Substitutions in a Nanobody Directed at a RelE/ParE Family Toxin

The target was a type II toxin-antitoxin system RelE/ParE family toxin from Flavobacterium.

Target sequence: MIIYELSRLSKLDLEEIWVWTLDNFSINQADYYIENLIYKIEEHCKHLDNKIVVEQHFLDYKYVLYQSHYIFYLKTSENKISIVRVLHQNRNITRILKNHS

Starting nanobody, numbered sequentially along the chain: QVQLQESGGGLVQAGGSLRLSCAASGRTGILRSLGWFRQAPGKEREFVAAIRKRDGSTNYADSVKGRFTISRDNAKNTVYLQMNSLKPEDTAVYYCAASIGSRLRYYADYWGQGTQVTVSS

A model of the two together, with the target as the first chain:
Amino acid sequence: MIIYELSRLSKLDLEEIWVWTLDNFSINQADYYIENLIYKIEEHCKHLDNKIVVEQHFLDYKYVLYQSHYIFYLKTSENKISIVRVLHQNRNITRILKNHS
Amino acid sequence: QVQLQESGGGLVQAGGSLRLSCAASGRTGILRSLGWFRQAPGKEREFVAAIRKRDGSTNYADSVKGRFTISRDNAKNTVYLQMNSLKPEDTAVYYCAASIGSRLRYYADYWGQGTQVTVSS
């Protein structure tokens, strides 16, 4: 079974997404967006475990896309991935990820 | 930031009951699961119970099933653990735990400081 862990920065990213969505839409939309973003991560872990997905790469990171956000991750062991960042597609992702390392 | 604060621990005789509370504060809106783990002296921390925000579904460790009940007050961002028919083996530090995801049984994103429960024979 492949599991995931959220990095400190990715937890902050998710908090910001929730707050932004709440401020611009509604609590129901904010909850919905976070729940489905997390489901995307969980689904991806299952696909990795069953070896039915081709992983996408950007710089030294792997990623999946949910709606307007890239979910960047790294494999940290045979059965674990770390969610490094969750970034809106309109951000300067290259600069953010280069400064991450 | 999310902070978790436990309360309700104490000393109780075997066969007795206690109710633990955990108040979540801060950016709690992102939490999808809340629950309890425990750690007895010299043992690894173990899962006790969890409740999901989405559908209110609950999950229990086999060792507490039928004796412990987890519930949630969404308005207060508080989770409760009703512990009945307590045994000396239930003696541990009980930790409130929370996850942004729905997989609290396997890992937690946030932890409380713990509250001691001691069950005497």

All structures and effects on binding described here were computed predictions, not measurements.

The first variant, G101I+Y110Q, changed the binder's CDR3 loop. Gly101 had grazed the target's Tyr4 and Ile38, while Tyr110 had rested against target Lys11 and hydrogen-bonded to Glu15. The pair was a predicted loss for binding, and the starting sequence remained the working design. No reliable placement on the target emerged. Either crowding by isoleucine or removal of the tyrosine ring could have been responsible.

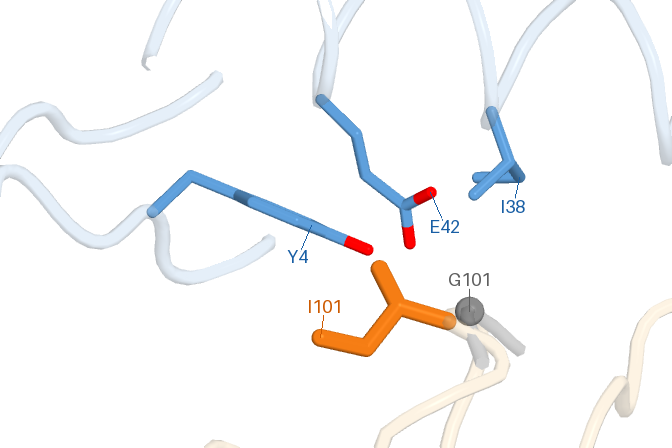
G101I on the earlier design's pose, with the old residue in gray, the new side chain in orange and target Tyr4, Ile38 and Glu42 in blue. Here and below, any dashes link polar atoms that lie close in one sampled model; a bond that most other predictions lack is treated as absent in the text.

R103S+D109L also altered CDR3, where Arg103 had lain against the target's Glu42, and Asp109 had touched target Lys11 and made a backbone hydrogen bond with it. Under these substitutions the interface was predicted to weaken, and they were discarded. The binding geometry was uncertain. Each had removed a charge near an oppositely charged target residue, which may have mattered.

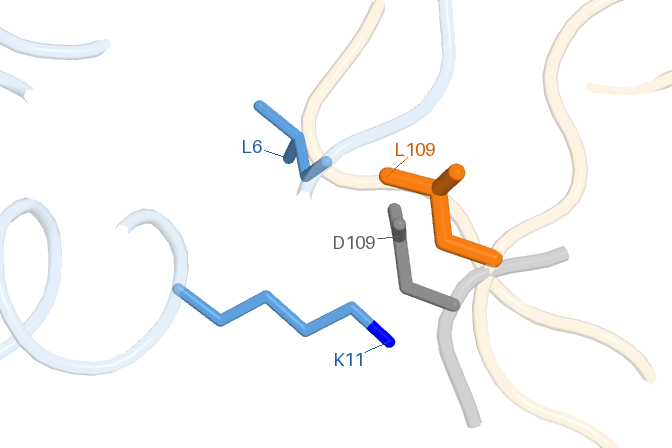
D109L beside target Leu6 and Lys11.

G29S+K53T+R54K+D109K spanned all three loops. Gly29 of CDR1 had made a backbone hydrogen bond with target Trp18. In CDR2, Lys53 had formed a salt bridge with target Asp31 and Arg54 had brushed Glu35, while Asp109 had adjoined target Lys11. All told, the variant was expected to bind more weakly and was dropped. It had no convincing pose. Repulsion between the new Lys109 and the target's Lys11 was one of several possible causes.

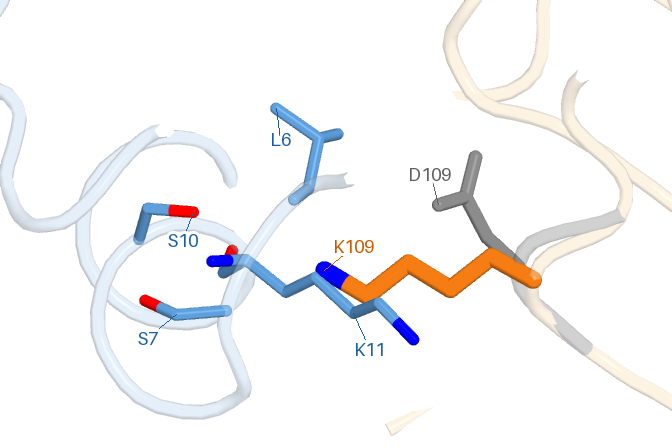
D109K on the earlier design's pose, near target Leu6, Ser7, Ser10 and Lys11.

G29D+Y107R replaced the glycine bonded to target Trp18 and a CDR3 tyrosine that had packed against target Tyr4. In the model these substitutions disfavored binding, so neither was kept. The complex could not be placed with confidence. Both put a charge beside an aromatic target residue, and aspartate may also have restricted a backbone that glycine had left flexible.

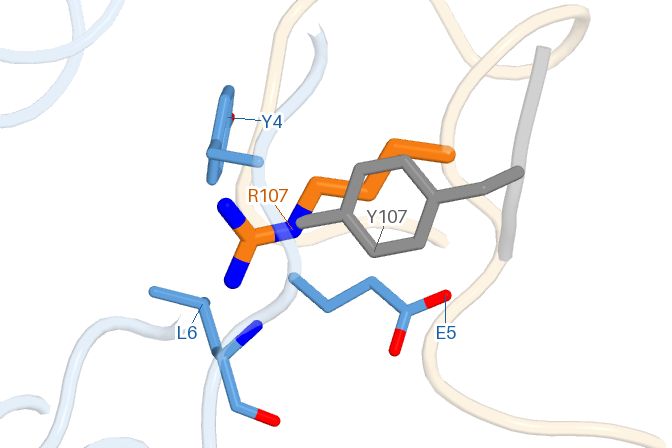
Y107R on the earlier design's pose, near target Tyr4, Glu5 and Leu6.

G101I+Y106G+Y107F+Y110L combined a change at Gly101, near target Tyr4 and Ile38, with changes to three CDR3 tyrosines. Tyr106 had touched the target's Met1, Tyr107 its Tyr4, and Tyr110 its Lys11 and Glu15. The combination amounted to a computed loss for binding and was set aside. No dependable pose was found. Leucine could not reproduce the side-chain hydrogen bonding of Tyr110, but the other substitutions may have contributed as much.

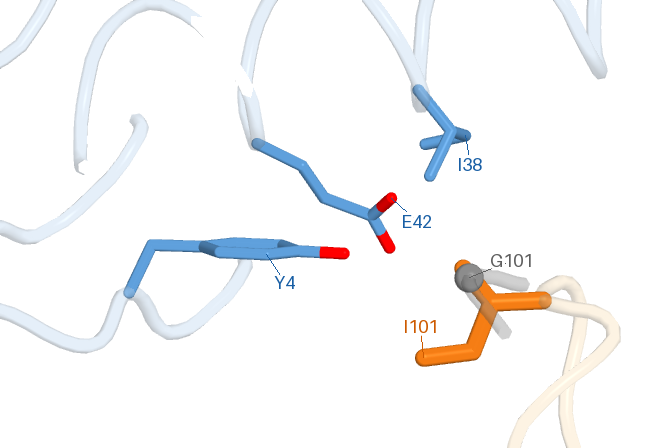
G101I near target Tyr4, Ile38 and Glu42.

R52G+Y107F removed a CDR2 arginine with no persistent target contact and the hydroxyl of the tyrosine lying on target Tyr4. The modelled interface became weaker, and the working design stood. The variant's position was uncertain, and the earlier contacts offered little explanation, since phenylalanine preserved the ring.

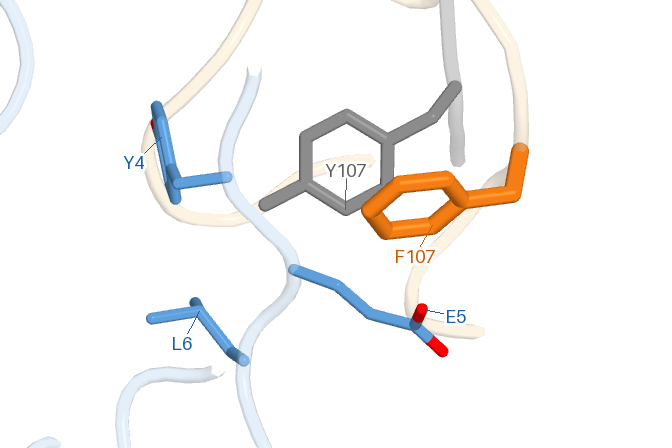
Y107F beside target Tyr4, Glu5 and Leu6.

L31I exchanged a CDR1 leucine, which had no lasting contact with the target, for its isomer. On balance the variant was predicted to bind more strongly, and it became the working design. Ile31 made no lasting contact either, but binder Ile30 now packed against target Ile34, binder Gln1 against Leu12 and binder Tyr107 against Glu42. The bond from binder Gly29 to target Trp18 was lost, as were the hydrogen bond from Ser102 and the packing of Arg103 at target Glu42. The effect was presumably indirect, with the earlier branch in the side chain adjusting how CDR1 sat.

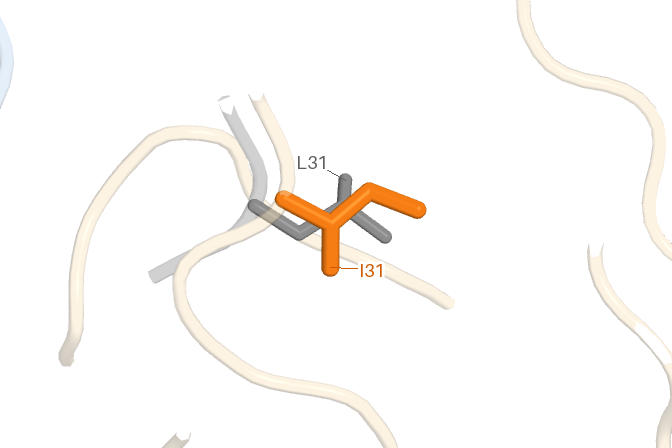
L31I, with no target residue near enough to be drawn.

R32Q+K53W+R103N+Y106D came next. In CDR1, Arg32 had packed against and formed salt bridges with target Asp31 and Glu35. Lys53 and Arg103 now only skimmed target Asp31 and Glu42, respectively, and Tyr106 had no regular partner. The set was computed to disfavor binding and was rejected. Gln32 and Asn103 made only glancing contacts, and Trp53 and Asp106 made no steady ones. Binder Arg52 gained a salt bridge with target Glu35, but Ile100 lost its packing on target Leu6, and Asp109 its packing on Lys11. Removing so much positive charge opposite acidic residues may have been costly.

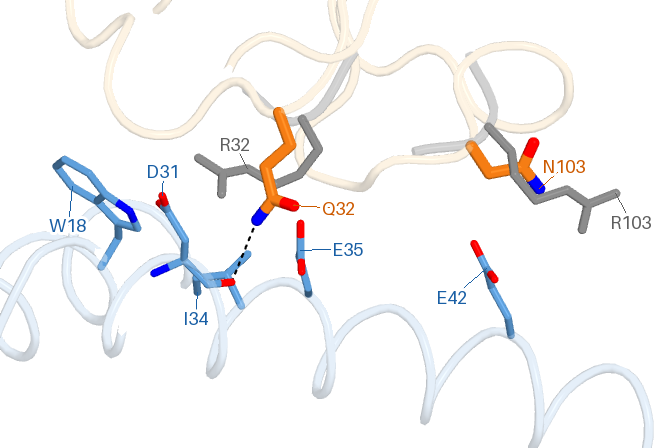
R32Q and R103N with target Trp18, Asp31, Ile34, Glu35 and Glu42.

R27T+R32Y+I100L+D109N altered CDR1 and CDR3. Arg27 had lain against target Glu15 in a salt bridge, and Arg32 had paired with target Asp31 and Glu35. Ile100 had touched the target's Leu6, Lys11, Leu14 and Ile38, and Asp109 its Lys11. Together the substitutions were a predicted gain for binding, and all were carried forward.

Thr27 packed against target Glu15 and Trp18, Tyr32 against Glu35, and Leu100 against Ile38. Asn109 kept the backbone bond with target Lys11 and added packing on Leu6 and a hydrogen bond to Tyr4, while binder Val2 gained a backbone hydrogen bond with target Glu15. The new packing and hydrogen bonds apparently outweighed the lost salt bridges, although no single substitution could be credited.

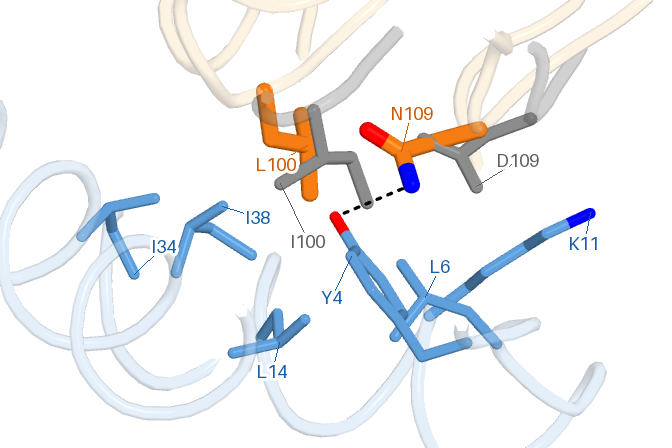
I100L and D109N among target Tyr4, Leu6, Lys11, Leu14, Ile34 and Ile38.

In Y107F+Y110T, the first tyrosine had rested on the target's Ile3 and Tyr4, and the second had engaged its Lys11 and Glu15. Under this pair the interface was expected to become much weaker, and both tyrosines were retained. No trustworthy pose resulted. Threonine has a hydroxyl but was probably too short to stand in for Tyr110, though its effect could not be separated from that of Y107F.

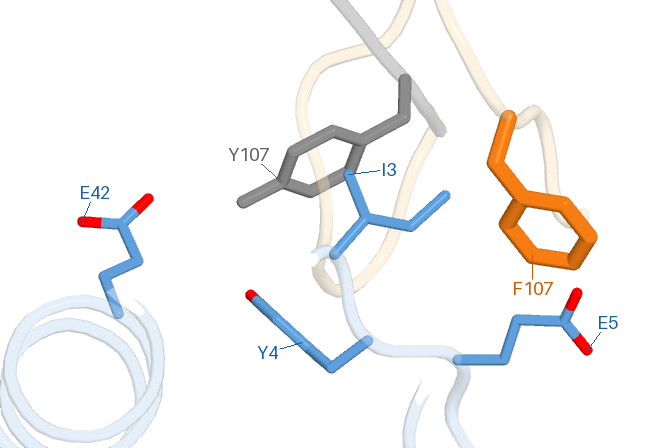
Y107F near target Ile3, Tyr4, Glu5 and Glu42.

R103D+Y107G reversed the charge of an arginine that again lay against target Glu42 and removed the ring that touched target Ile3 and Tyr4. Taken as a whole, the variant was predicted to bind more strongly and became the working design. Neither new residue held a steady contact, but binder Lys53 regained its salt bridge with target Asp31, and Ser102 its hydrogen bond to Glu42. Shedding bulky side chains may have let the loops settle differently. The ring at 107 was evidently dispensable in this setting.

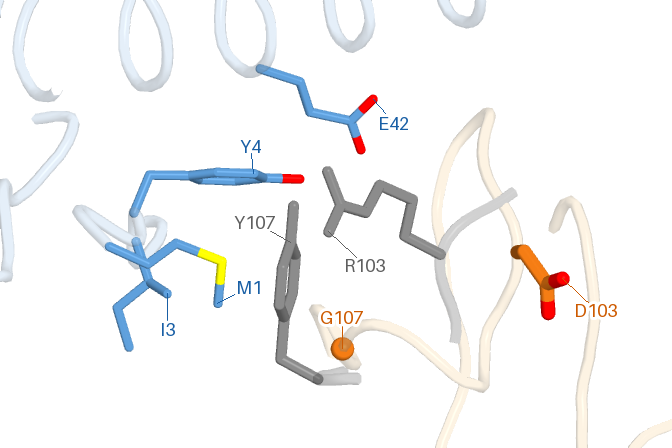
Y107G and R103D with target Met1, Ile3, Tyr4 and Glu42.

L100V+Y110Q shortened the leucine that packed against target Ile38 and replaced the tyrosine beside target Lys11 and Glu15. The substitutions strongly disfavored binding in the model and were not adopted. The binder shifted, leaving Val100 against target Lys11 and Gln110 without a steady partner. Binder Gln1 lost its packing on target Leu12 and Glu15, and Val2 lost its backbone bond to Glu15. The original side chains had probably helped hold the orientation on which those N-terminal contacts depended.

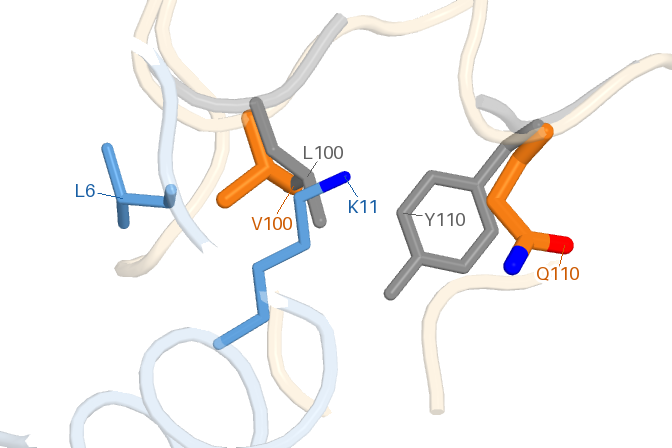
L100V and Y110Q near target Leu6 and Lys11, with the old binder laid onto the new pose.

Y106D, on its own, replaced a CDR3 tyrosine that had no consistent contact with the target. It was a large predicted loss for binding, and Tyr106 stayed. The variant could not be positioned reliably. Target contacts did not explain this, but the ring may have supported the loop's fold, or the added negative charge may have been poorly tolerated.

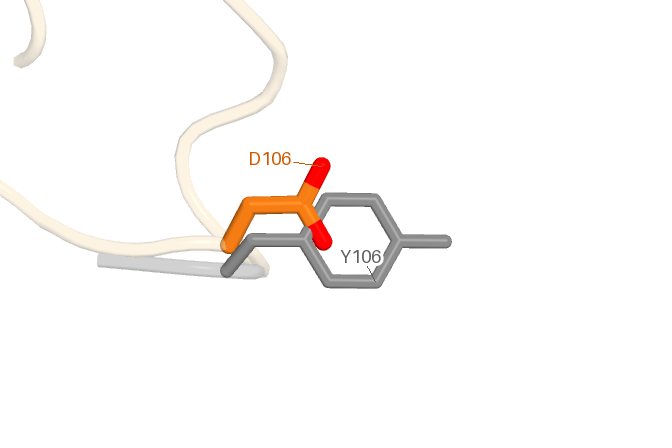
Y106D on the earlier design's pose, with no target residue within drawing range.

N109F put an aromatic ring in place of the asparagine that had hydrogen-bonded to target Tyr4, packed against Leu6 and made a backbone bond with Lys11. The computed interface became much weaker, so the substitution was discarded. Phe109 only packed against target Lys11, and the contacts of binder Gln1 and Val2 with target Leu12 and Glu15 disappeared. The site seemed to suit a compact polar group better than a bulky ring unable to make the same hydrogen bond.

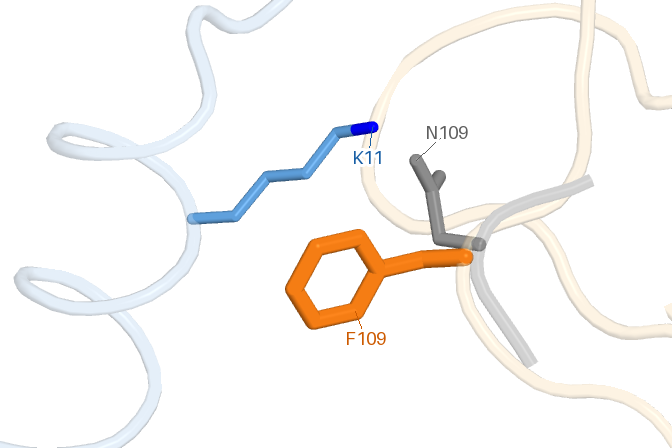
N109F beside target Lys11, with the old binder laid onto the new pose.

G29H+Y110K enlarged a glycine that now only grazed target Trp18 and Asp31, and replaced the tyrosine at target Lys11 and Glu15. Overall the variant was expected to bind far more weakly and was dropped. It gave no credible pose. Histidine may have crowded target Trp18, while lysine, although able in principle to pair with Glu15, lacked the flat ring and brought a like charge toward Lys11.

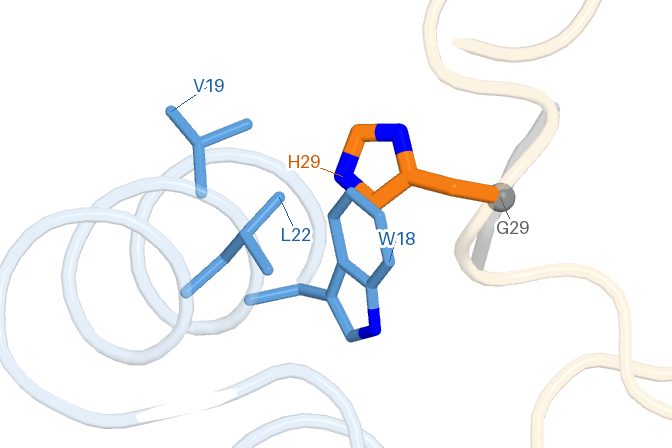
G29H on the earlier design's pose, near target Trp18, Val19 and Leu22.

T27K+N109E lengthened and charged two side chains. Thr27 had packed against target Glu15 and Trp18, and Asn109 had engaged target Tyr4, Leu6 and Lys11. The pair was predicted to disfavor binding strongly, and neither substitution was kept. The docking arrangement was unresolved. Each new charge might have complemented a target neighbor, Glu15 or Lys11, so the result suggested that fit mattered more than charge matching at one or both positions.

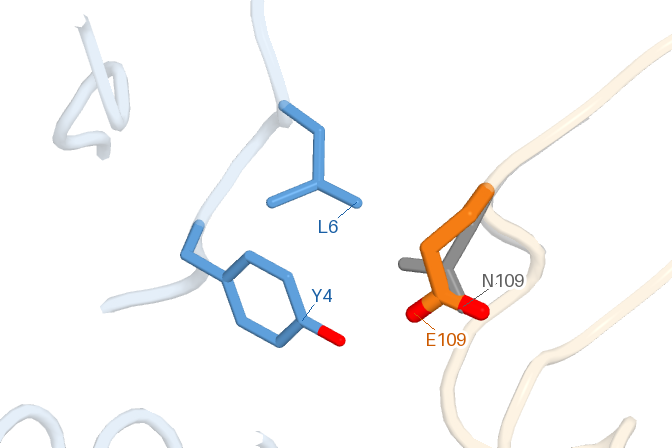
N109E on the earlier design's pose, near target Tyr4 and Leu6.

R54K+S99K changed Arg54 of CDR2, which by now formed a salt bridge with target Glu35, and Ser99 of CDR3, which had no stable target contact. The result was a modelled gain for binding, and both substitutions entered the working design. Lys54 held no steady contact, whereas Lys99 formed a salt bridge with target Glu42. Lysine could reach an acidic group that serine had not, and this bridge was plausibly worth more than the one surrendered, although the substitutions were not tested separately.

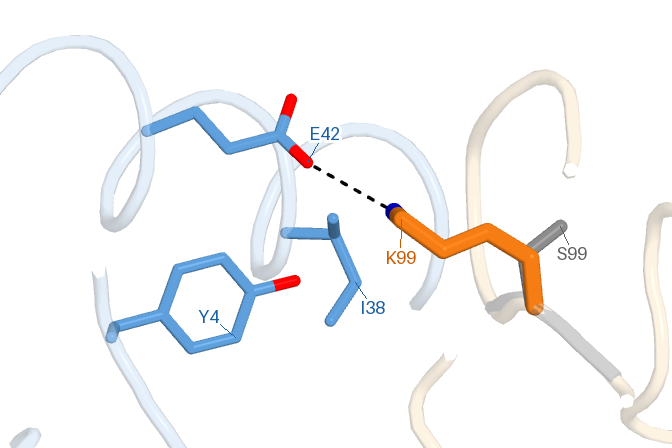
S99K with target Tyr4, Ile38 and Glu42.

N109V replaced the asparagine adjoining target Tyr4, Leu6 and Lys11 with a small, branched hydrophobic residue. Under this substitution the interface was predicted to weaken greatly, and Asn109 was retained. No well-defined pose emerged. Since valine fared badly, as phenylalanine had, small size was evidently insufficient, and the polar amide probably mattered too.

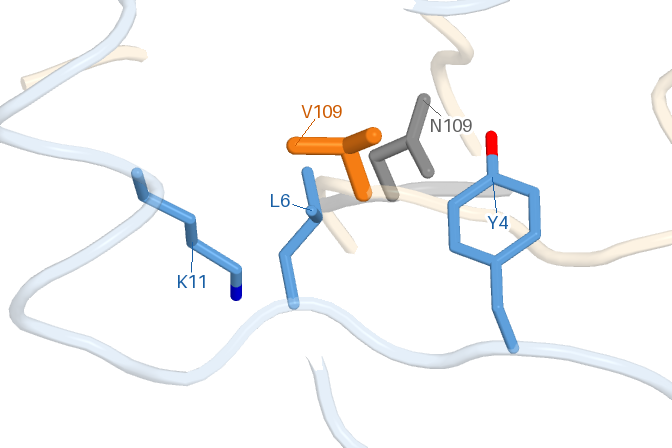
N109V near target Tyr4, Leu6 and Lys11.

The best design therefore carried R27T+L31I+R32Y+R54K+S99K+I100L+R103D+Y107G+D109N. It was predicted to bind far better than the starting nanobody, and its interface was modelled with confidence.

Final sequence: QVQLQESGGGLVQAGGSLRLSCAASGTTGIIYSLGWFRQAPGKEREFVAAIRKKDGSTNYADSVKGRFTISRDNAKNTVYLQMNSLKPEDTAVYYCAAKLGSDLRYGANYWGQGTQVTVSS

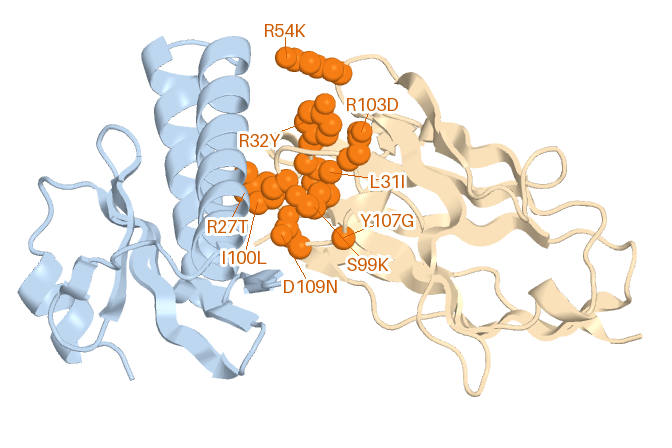
The final complex, with the target in pale blue, the binder in pale orange and side chains that differ from the start as orange spheres.

The predictions favored a compact amide at binder position 109, against the target's Tyr4, Leu6 and Lys11, and a tyrosine at 110, packing on Lys11 and hydrogen-bonding to Glu15. The binder's Gln1, Val2 and Thr27 also gathered around target Glu15. Hydrophobic side chains suited the nonpolar helical surface, with binder Ile30 reaching target Leu14, Trp18 and Ile34, and Leu100 meeting Ile38. Along the target's acidic residues, the favored arrangement placed binder Lys53 opposite Asp31, Tyr32 against Glu35 and Lys99 opposite Glu42. Isoleucine was preferred to leucine at binder position 31, apparently for loop shape.

The predictions argued against hydrophobic residues at binder position 109 and aspartate in place of Tyr106. Replacing Tyr110, enlarging Gly29 or Gly101, and putting lysine or glutamate at 109 also accompanied predicted losses, though always alongside other substitutions. Overall, the models favored close packing and well-placed hydrogen bonds, with positive charge reserved for positions that could reach an acidic partner.